Antibody side chains against a Streptomyces acyl carrier protein

A small helical protein crowded with carboxylates is an awkward surface to bind. Charged groups are costly to strip of water, and the nonpolar side chains that reward burial lie close among them. The target here, an acyl carrier protein from Streptomyces, poses this problem to an antibody Fv.

Target sequence: MDRAEIEERVINLLAEAVVVPREDVEDLRTDLREDLGVDSMDYVELITVLERDLGQQVEREELAYVRTVGDVVDLVQRLVSRRDAAAGAAAGTNAAADAPATAAG

Starting Fv: VH: EVKLHQSGAELVNPGASVKISCKAPGYSFNPDIFEWVKQRPGHGLEWIGEIILRWEFPNYNEKFKDKATFTADTSSNTAYMQLSSLTSDDSAVYYCAKISSGYWGQGTTVTVSS VL: DIELTQSPSSMYASLGERVTITCKASQDINNKLNWFQQKPGKSPKTLIYHASNLADGVPSRFSGSGSGQDYSLIISSLEFEDMGIYYCLQKSFFSSTFGGGTKLELK

Here is the predicted structure of the unmutated complex.
Amino acid sequence: MDRAEIEERVINLLAEAVVVPREDVEDLRTDLREDLGVDSMDYVELITVLERDLGQQVEREELAYVRTVGDVVDLVQRLVSRRDAAAGAAAGTNAAADAPATAAG
Amino acid sequence: EVKLHQSGAELVNPGASVKISCKAPGYSFNPDIFEWVKQRPGHGLEWIGEIILRWEFPNYNEKFKDKATFTADTSSNTAYMQLSSLTSDDSAVYYCAKISSGYWGQGTTVTVSS
Amino acid sequence: DIELTQSPSSMYASLGERVTITCKASQDINNKLNWFQQKPGKSPKTLIYHASNLADGVPSRFSGSGSGQDYSLIISSLEFEDMGIYYCLQKSFFSSTFGGGTKLELK
């Protein structure tokens, strides 16, 4: 899945979740809280959906830097890369699970 | 209906600190966000802030950023708020809530003695 | 910060009347508005979340409406137990804000 496909999927996800026209979300500099009115509950729900759909956990250190649509795209790109790395490791070895979020509680 | 249990009333000296606990039942909380609310006698409600329990990730109202500190113990489903450098303006009832779930604590009365 | 202007600040109404309480935000808050009831000496109780969704266990005579900057709480037929103070709360940006409250008294 390339960056452009990730951008399209994130834009569609956010437009649906916030119930706004797609054009309101297409600028990657769009701020989730100030421009789209995303609150903490919407944010947790968004992250939970991404974790479920990609089978990867988001680390708490990553949350501090997710403020814009572009930051969501960057997060999804990292999760896809982790998923793809985990799939490769399952074919040959059990890679040490990177689960600092489960250790942090 | 009250489903969150807060620690008991506090009578404290000016300049002291107090720590209020808020315990949720051990069953599912989704989302896992605890919120804190202040109500002084004869005044309305003020939002102090929130903590995402899963990540122990606080978000403070700027007015309270130097007054309140949020912590959590995810293994016991308990959120904590510490109030520091107490003055008479801090005398109030303090509520915890999971507002989106409709759960509120019974309130904790803090009285700062003169 | 977003300001919420709640109206009226207090009111009297008779049993069976339709009551409307309004909350006006200083900017568009995208339906991120909750309504609460607080009876004397009690914790607040969530009535409405996300502008129009009725919270579990809340009687169907309560409803919420509005969008953008203008929101309303409606009690279709006032009952004795509805006496208390009503608050709106917006949840957007870095901070949530309560309205000033509306004290509802029975005639």

All structures and binding effects here come from computation, not measurement. Binder residues carry H: for the heavy chain or L: for the light, and target residues have no prefix. Numbering is sequential along each chain, not an antibody scheme. Each trial modifies the parent, the best design so far.

Trial 1, H:W55Q in CDR-H2, ranks lower than the starting design. The replacement trades a broad indole for a smaller, polar amide. Neither Fv is placed reliably on the target, so loss of nonpolar surface is only a possible explanation.

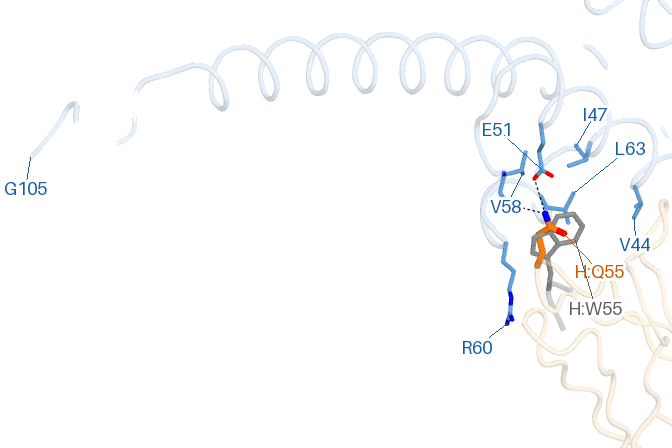
H:W55Q near Val44, Ile47, Arg60 and Leu63, with the old side chain gray, the new one orange and target residues blue. Here and below, any dashes link polar atoms that lie close in one sampled model; some don't hold up in repeat predictions, and the text doesn't count them.

Trial 2, H:F57Q + H:S100R, is computed to be unfavorable. CDR-H2 gives up an aromatic ring while CDR-H3 gains a long cation. The binding geometry stays uncertain and the effects cannot be separated, but added positive charge does not carry this pair, even against an acidic target.

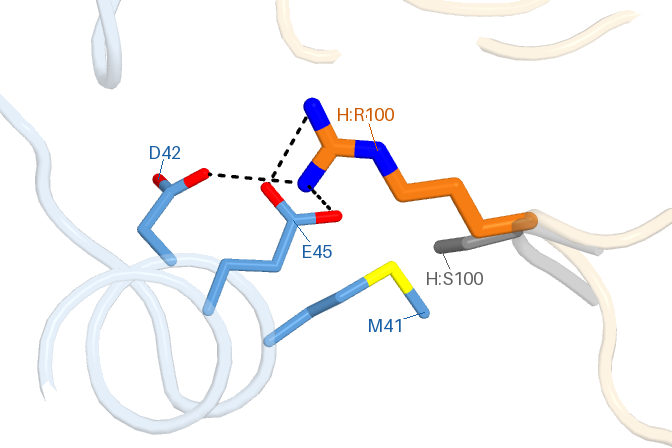
H:S100R near Met41, Asp42 and Glu45, with the old binder laid onto the new pose.

In trial 3, H:S100A, predicted affinity falls. Alanine removes just the serine hydroxyl from CDR-H3. Without a dependable complex before or after, contacts cannot explain the result.

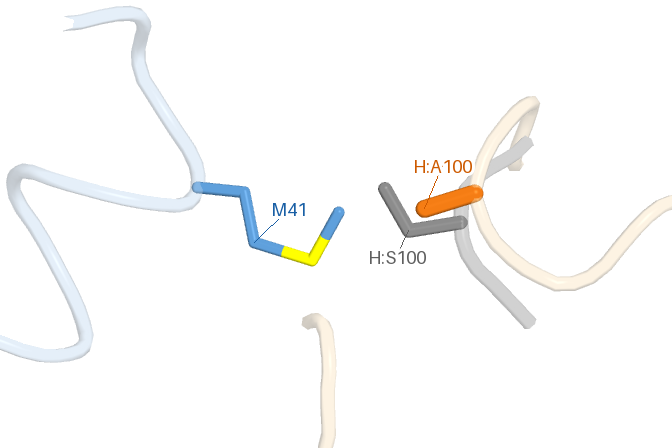
H:S100A beside target Met41.

Trial 4, H:W55F + L:K91L, is predicted to be deleterious. The CDR-H2 aromatic shrinks and loses its ring NH, and a CDR-L3 amine gives way to hydrocarbon. The pose is still unresolved and neither replacement can be blamed individually. The starting design remains the parent.

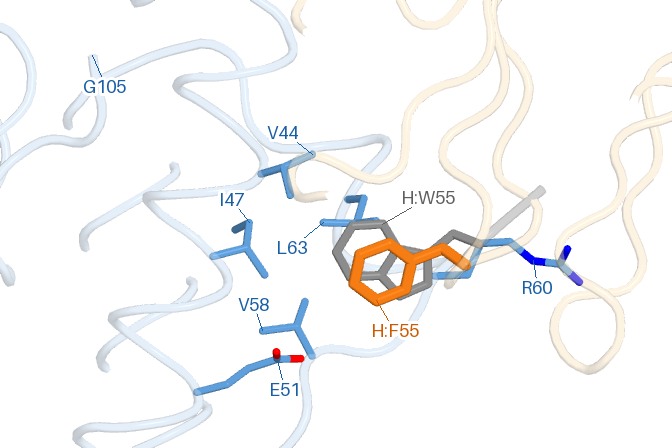
H:W55F among target Val44, Ile47, Val58, Arg60 and Leu63.

With trial 6's parent still to be settled, trial 5 makes H:I52V, and predicted binding is reduced. This CDR-H2 side chain keeps its branching but is shorter by a carbon. Reach may matter here, though there is no trustworthy interface in which to check.

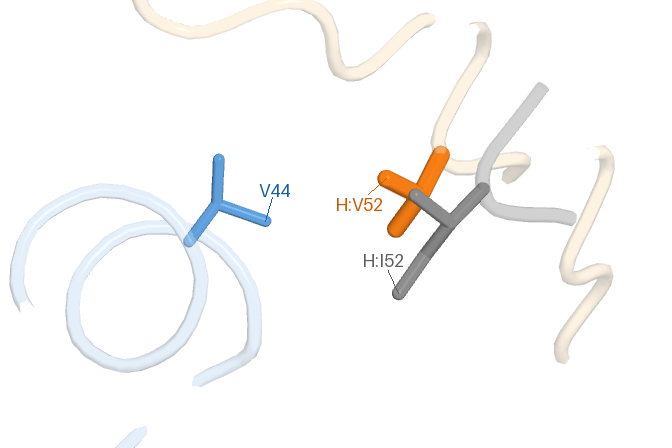
H:I52V beside target Val44.

Trial 6, H:P31T + L:F93V, ranks higher, and both replacements are carried forward. The Fv now takes a defined position on the target. H:Thr31 in CDR-H1 rests against Val44, while L:Val93 in CDR-L3 lies against the loop residues Val38 and Asp39 and hydrogen-bonds to Val38, backbone to backbone. Removing proline may relax CDR-H1, or removing the ring may let CDR-L3 approach the loop; the trial does not distinguish these possibilities.

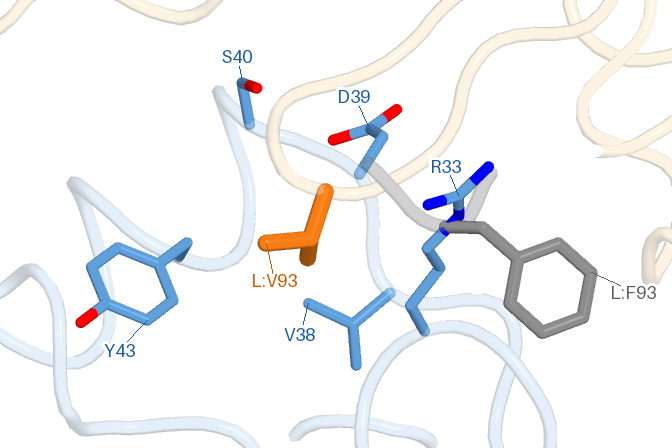
L:F93V near Arg33, Val38, Asp39, Ser40 and Tyr43, with the old binder laid onto the new pose.

In trial 7, L:N30S + L:F94L, predicted affinity falls sharply. In the parent, L:Asn30 of CDR-L1 hydrogen-bonds to the Leu36 backbone, and L:Phe94 meets Tyr43 while its backbone bonds to Ser40. The variant has no reliable placement. Serine may be too short to reach the target backbone, and leucine may be a poor substitute for a flat ring beside tyrosine. Either could account for the loss.

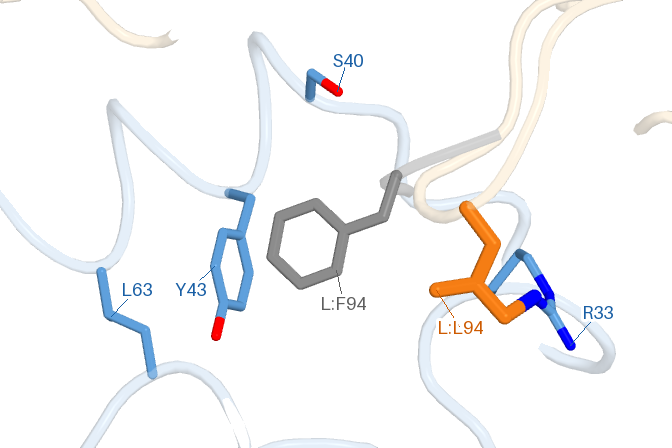
L:F94L with target Arg33, Ser40, Tyr43 and Leu63.

Trial 8, H:I52F, is computed to be strongly favorable and becomes the parent. Isoleucine touches only Val44, whereas phenylalanine covers Ser40, Tyr43 and Val44, about a turn of helix. Elsewhere, H:Ser100 comes against Met41 and L:Val93 against Arg33 and Ser40, although the H:Trp55 backbone loses its hydrogen bond to Arg60. The ring probably fills space that isoleucine leaves open, which also fits the lower rank of the still smaller valine in trial 5.

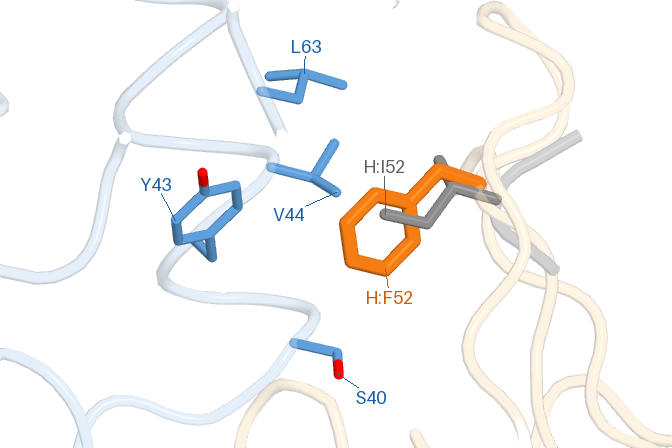
H:I52F with target Ser40, Tyr43, Val44 and Leu63.

Trial 9, L:V93L, is predicted to be beneficial and is kept. Valine contacts Arg33, Val38, Asp39, Ser40 and Tyr43. Leucine retains Arg33, Asp39 and Tyr43, and its backbone hydrogen-bonds to Arg33 instead of Val38. The L:Phe94 backbone picks up a bond to Ser40, while the contacts of H:Ser100 with Met41 and L:Ser92 with Arg33 disappear. The gain therefore seems to come from better seating of CDR-L3 rather than from touching more residues. Leucine branches farther from the backbone than valine, which may permit that adjustment.

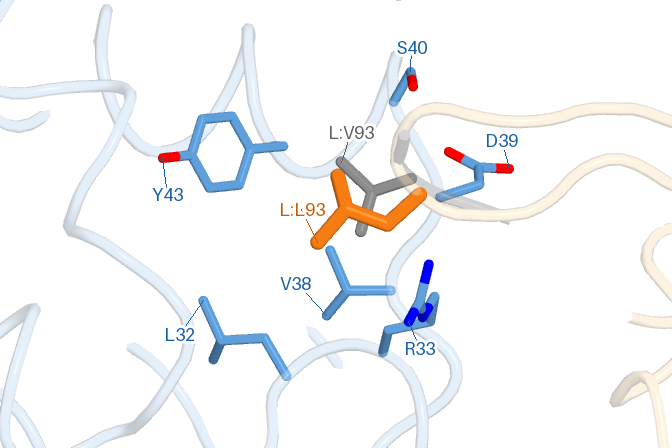
L:V93L among target Arg33, Val38, Asp39, Ser40 and Tyr43.

Trial 10, L:L93Y, ranks far lower than the new parent. Tyrosine still touches Arg33, but it exchanges Asp39 and Tyr43 for Glu34 and Gly37, and the backbone bond to Arg33 is gone. L:Phe94 also leaves Arg67, and a new hydrogen bond from L:Lys32 to the Gly37 backbone does not compensate. The rigid phenol appears too bulky for the space that leucine occupies.

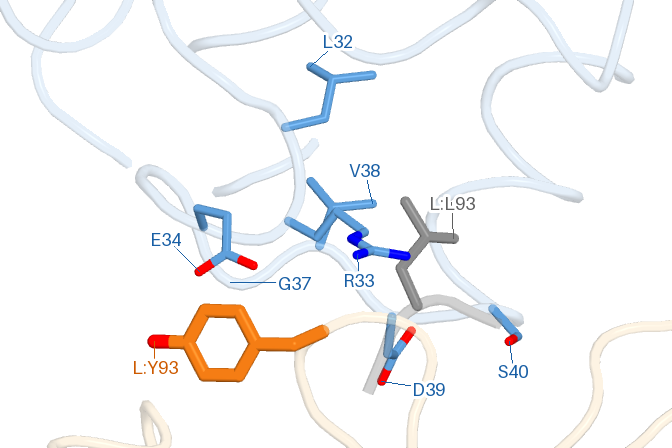
L:L93Y near target Arg33, Glu34, Gly37 and Asp39.

In trial 11, H:R54V + L:Q27K, predicted binding is greatly reduced. The parent's H:Arg54 forms a salt bridge with Glu51 and a hydrogen bond to Thr48, and L:Gln27 hydrogen-bonds to Glu34. After the replacements, the Fv no longer settles convincingly on the target. Valine can reproduce neither arginine interaction, whereas lysine could in principle pair with Glu34. That casts suspicion on H:R54V without isolating it.

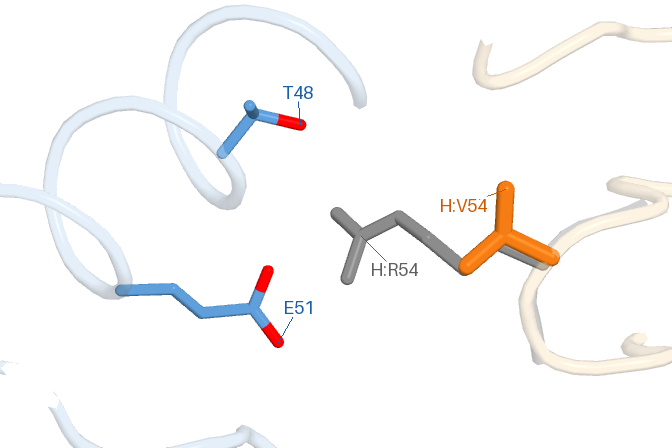
H:R54V beside Thr48 and Glu51, with the variant laid onto the parent's pose.

Trial 12, H:R54D, is computed to be strongly unfavorable. Again the parent's contacts with Thr48 and Glu51 give way to an uncertain pose. Aspartate is short and would present a negative charge toward Glu51. This single replacement shows that the position matters to the prediction, and together with trial 11 it suggests a need for arginine's reach and positive charge.

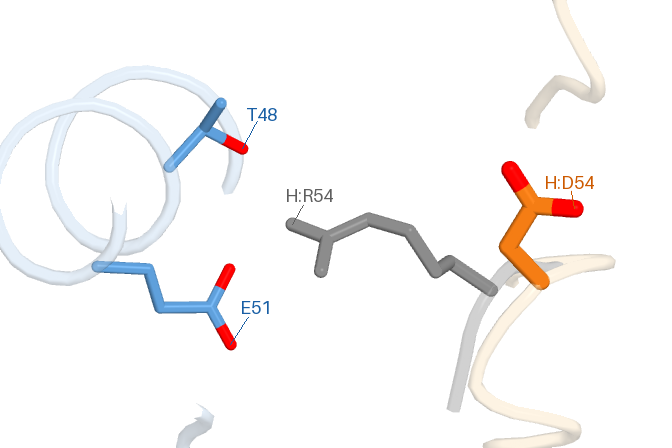
H:R54D beside Thr48 and Glu51, with the variant superimposed on the parent's pose.

With L:F94W in trial 13, predicted affinity falls steeply. Phenylalanine lies against Tyr43 and Arg67, with its backbone bonded to Ser40. Tryptophan keeps Tyr43, presses against Arg33, Asp39 and Ser40, and hydrogen-bonds to the Val38 backbone. However, it gives up Arg67 and the Ser40 hydrogen bond, and L:Leu93 loses its backbone bond to Arg33. The larger ring probably makes its new contacts at the expense of the loop's seating.

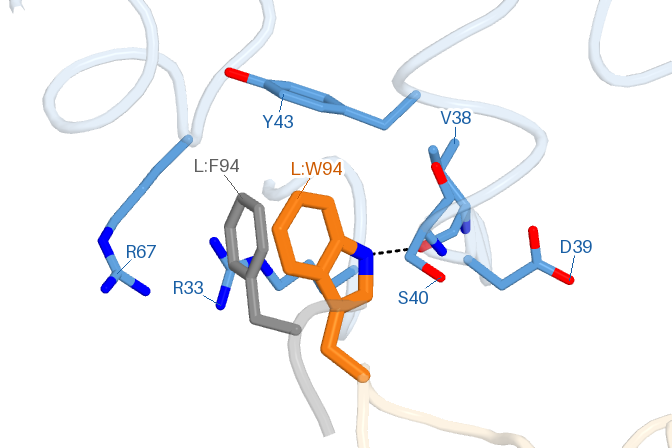
L:F94W among target Arg33, Val38, Asp39, Ser40, Tyr43 and Arg67.

Trial 14, H:F52V + H:F57W, is predicted to be highly deleterious. H:Val52 reaches only Val44, giving up Ser40 and Tyr43. H:Trp57 keeps Leu63 but trades Ala64 for Tyr43 and Arg60. Trials 5 and 8 make the loss of the ring at H:52 a likely contributor, while the effect of the tryptophan alone remains unknown.

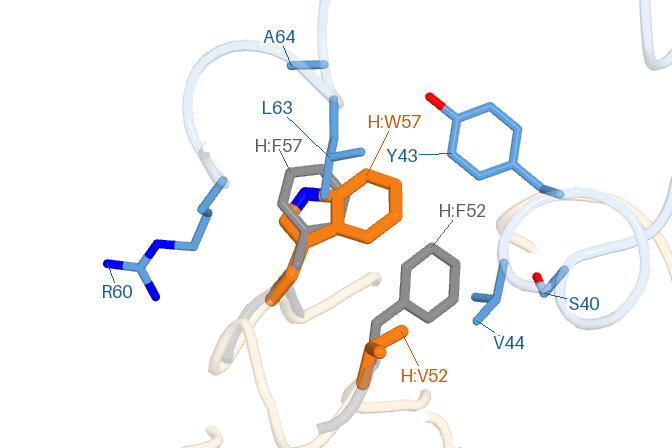
H:F52V + H:F57W with target Ser40, Tyr43, Val44, Arg60, Leu63 and Ala64.

Trial 15, L:L93A, ranks far lower. Alanine still touches Arg33 but lacks leucine's backbone bond to it and its contacts with Asp39 and Tyr43. L:Phe94 shifts onto Arg33 and Asp39, losing Arg67 and its bond to Ser40, and H:Trp55 comes off Val44. A methyl group seems too small to hold CDR-L3 in place, with consequences that extend to the heavy chain.

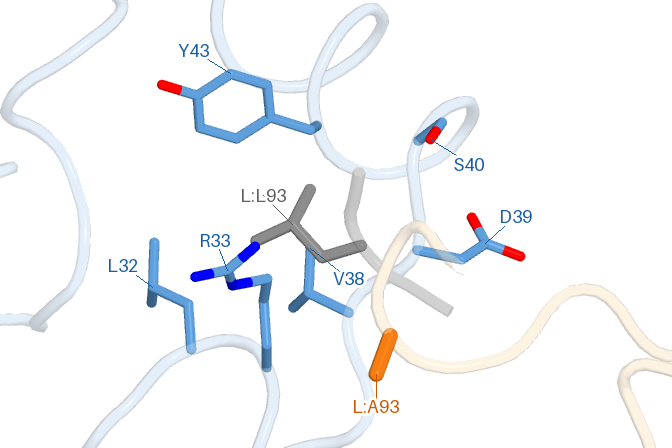
L:L93A near target Arg33, Val38, Asp39, Ser40 and Tyr43.

The best design overall comes from trial 9 and differs from the start by H:P31T + H:I52F + L:F93L. It ranks far higher than the starting Fv, and its interface is predicted with confidence.

Final Fv: VH: EVKLHQSGAELVNPGASVKISCKAPGYSFNTDIFEWVKQRPGHGLEWIGEIFLRWEFPNYNEKFKDKATFTADTSSNTAYMQLSSLTSDDSAVYYCAKISSGYWGQGTTVTVSS VL: DIELTQSPSSMYASLGERVTITCKASQDINNKLNWFQQKPGKSPKTLIYHASNLADGVPSRFSGSGSGQDYSLIISSLEFEDMGIYYCLQKSLFSSTFGGGTKLELK

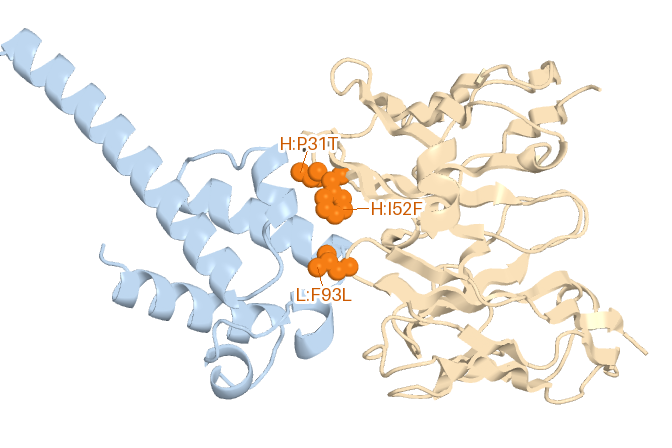
The final complex, with the target pale blue, the binder pale orange and side chains that differ from the start as orange spheres.

The predictions favor a binder that covers the helical patch at Ser40, Tyr43 and Val44 with nonpolar side chains, most clearly phenylalanine at H:52. Around that ring, H:Ile33 meets Ser40, Met41 and Val44, and H:Phe57 covers Leu63 and Ala64. H:Trp55 spans Val44, Ile47, Arg60 and Leu63 and hydrogen-bonds to the Val58 backbone. In CDR-L3, the preference is for a medium aliphatic, leucine, at L:93 and phenylalanine at L:94, with their backbones bonded to Arg33 and Ser40 respectively. H:Thr31 is retained, but its own contribution is not established.

The modelled interface also gives the target's carboxylates partners: H:Arg54 for Glu51, L:Lys32 for Asp39 and Asp42, and L:Gln27 for Glu34. Of these, only the arginine is tested alone. Hydrogen bonds from H:Glu50 to Ser40 and from the H:Glu56 backbone to Arg60 add polar contact.

The predictions disfavor shrinking H:52, making H:54 acidic, replacing the H:55 indole with an amide, putting alanine or tyrosine at L:93, and enlarging L:94 to tryptophan. Extra bulk is favored where it covers the helix, and is best avoided where it disturbs the backbone hydrogen bonds of CDR-L3.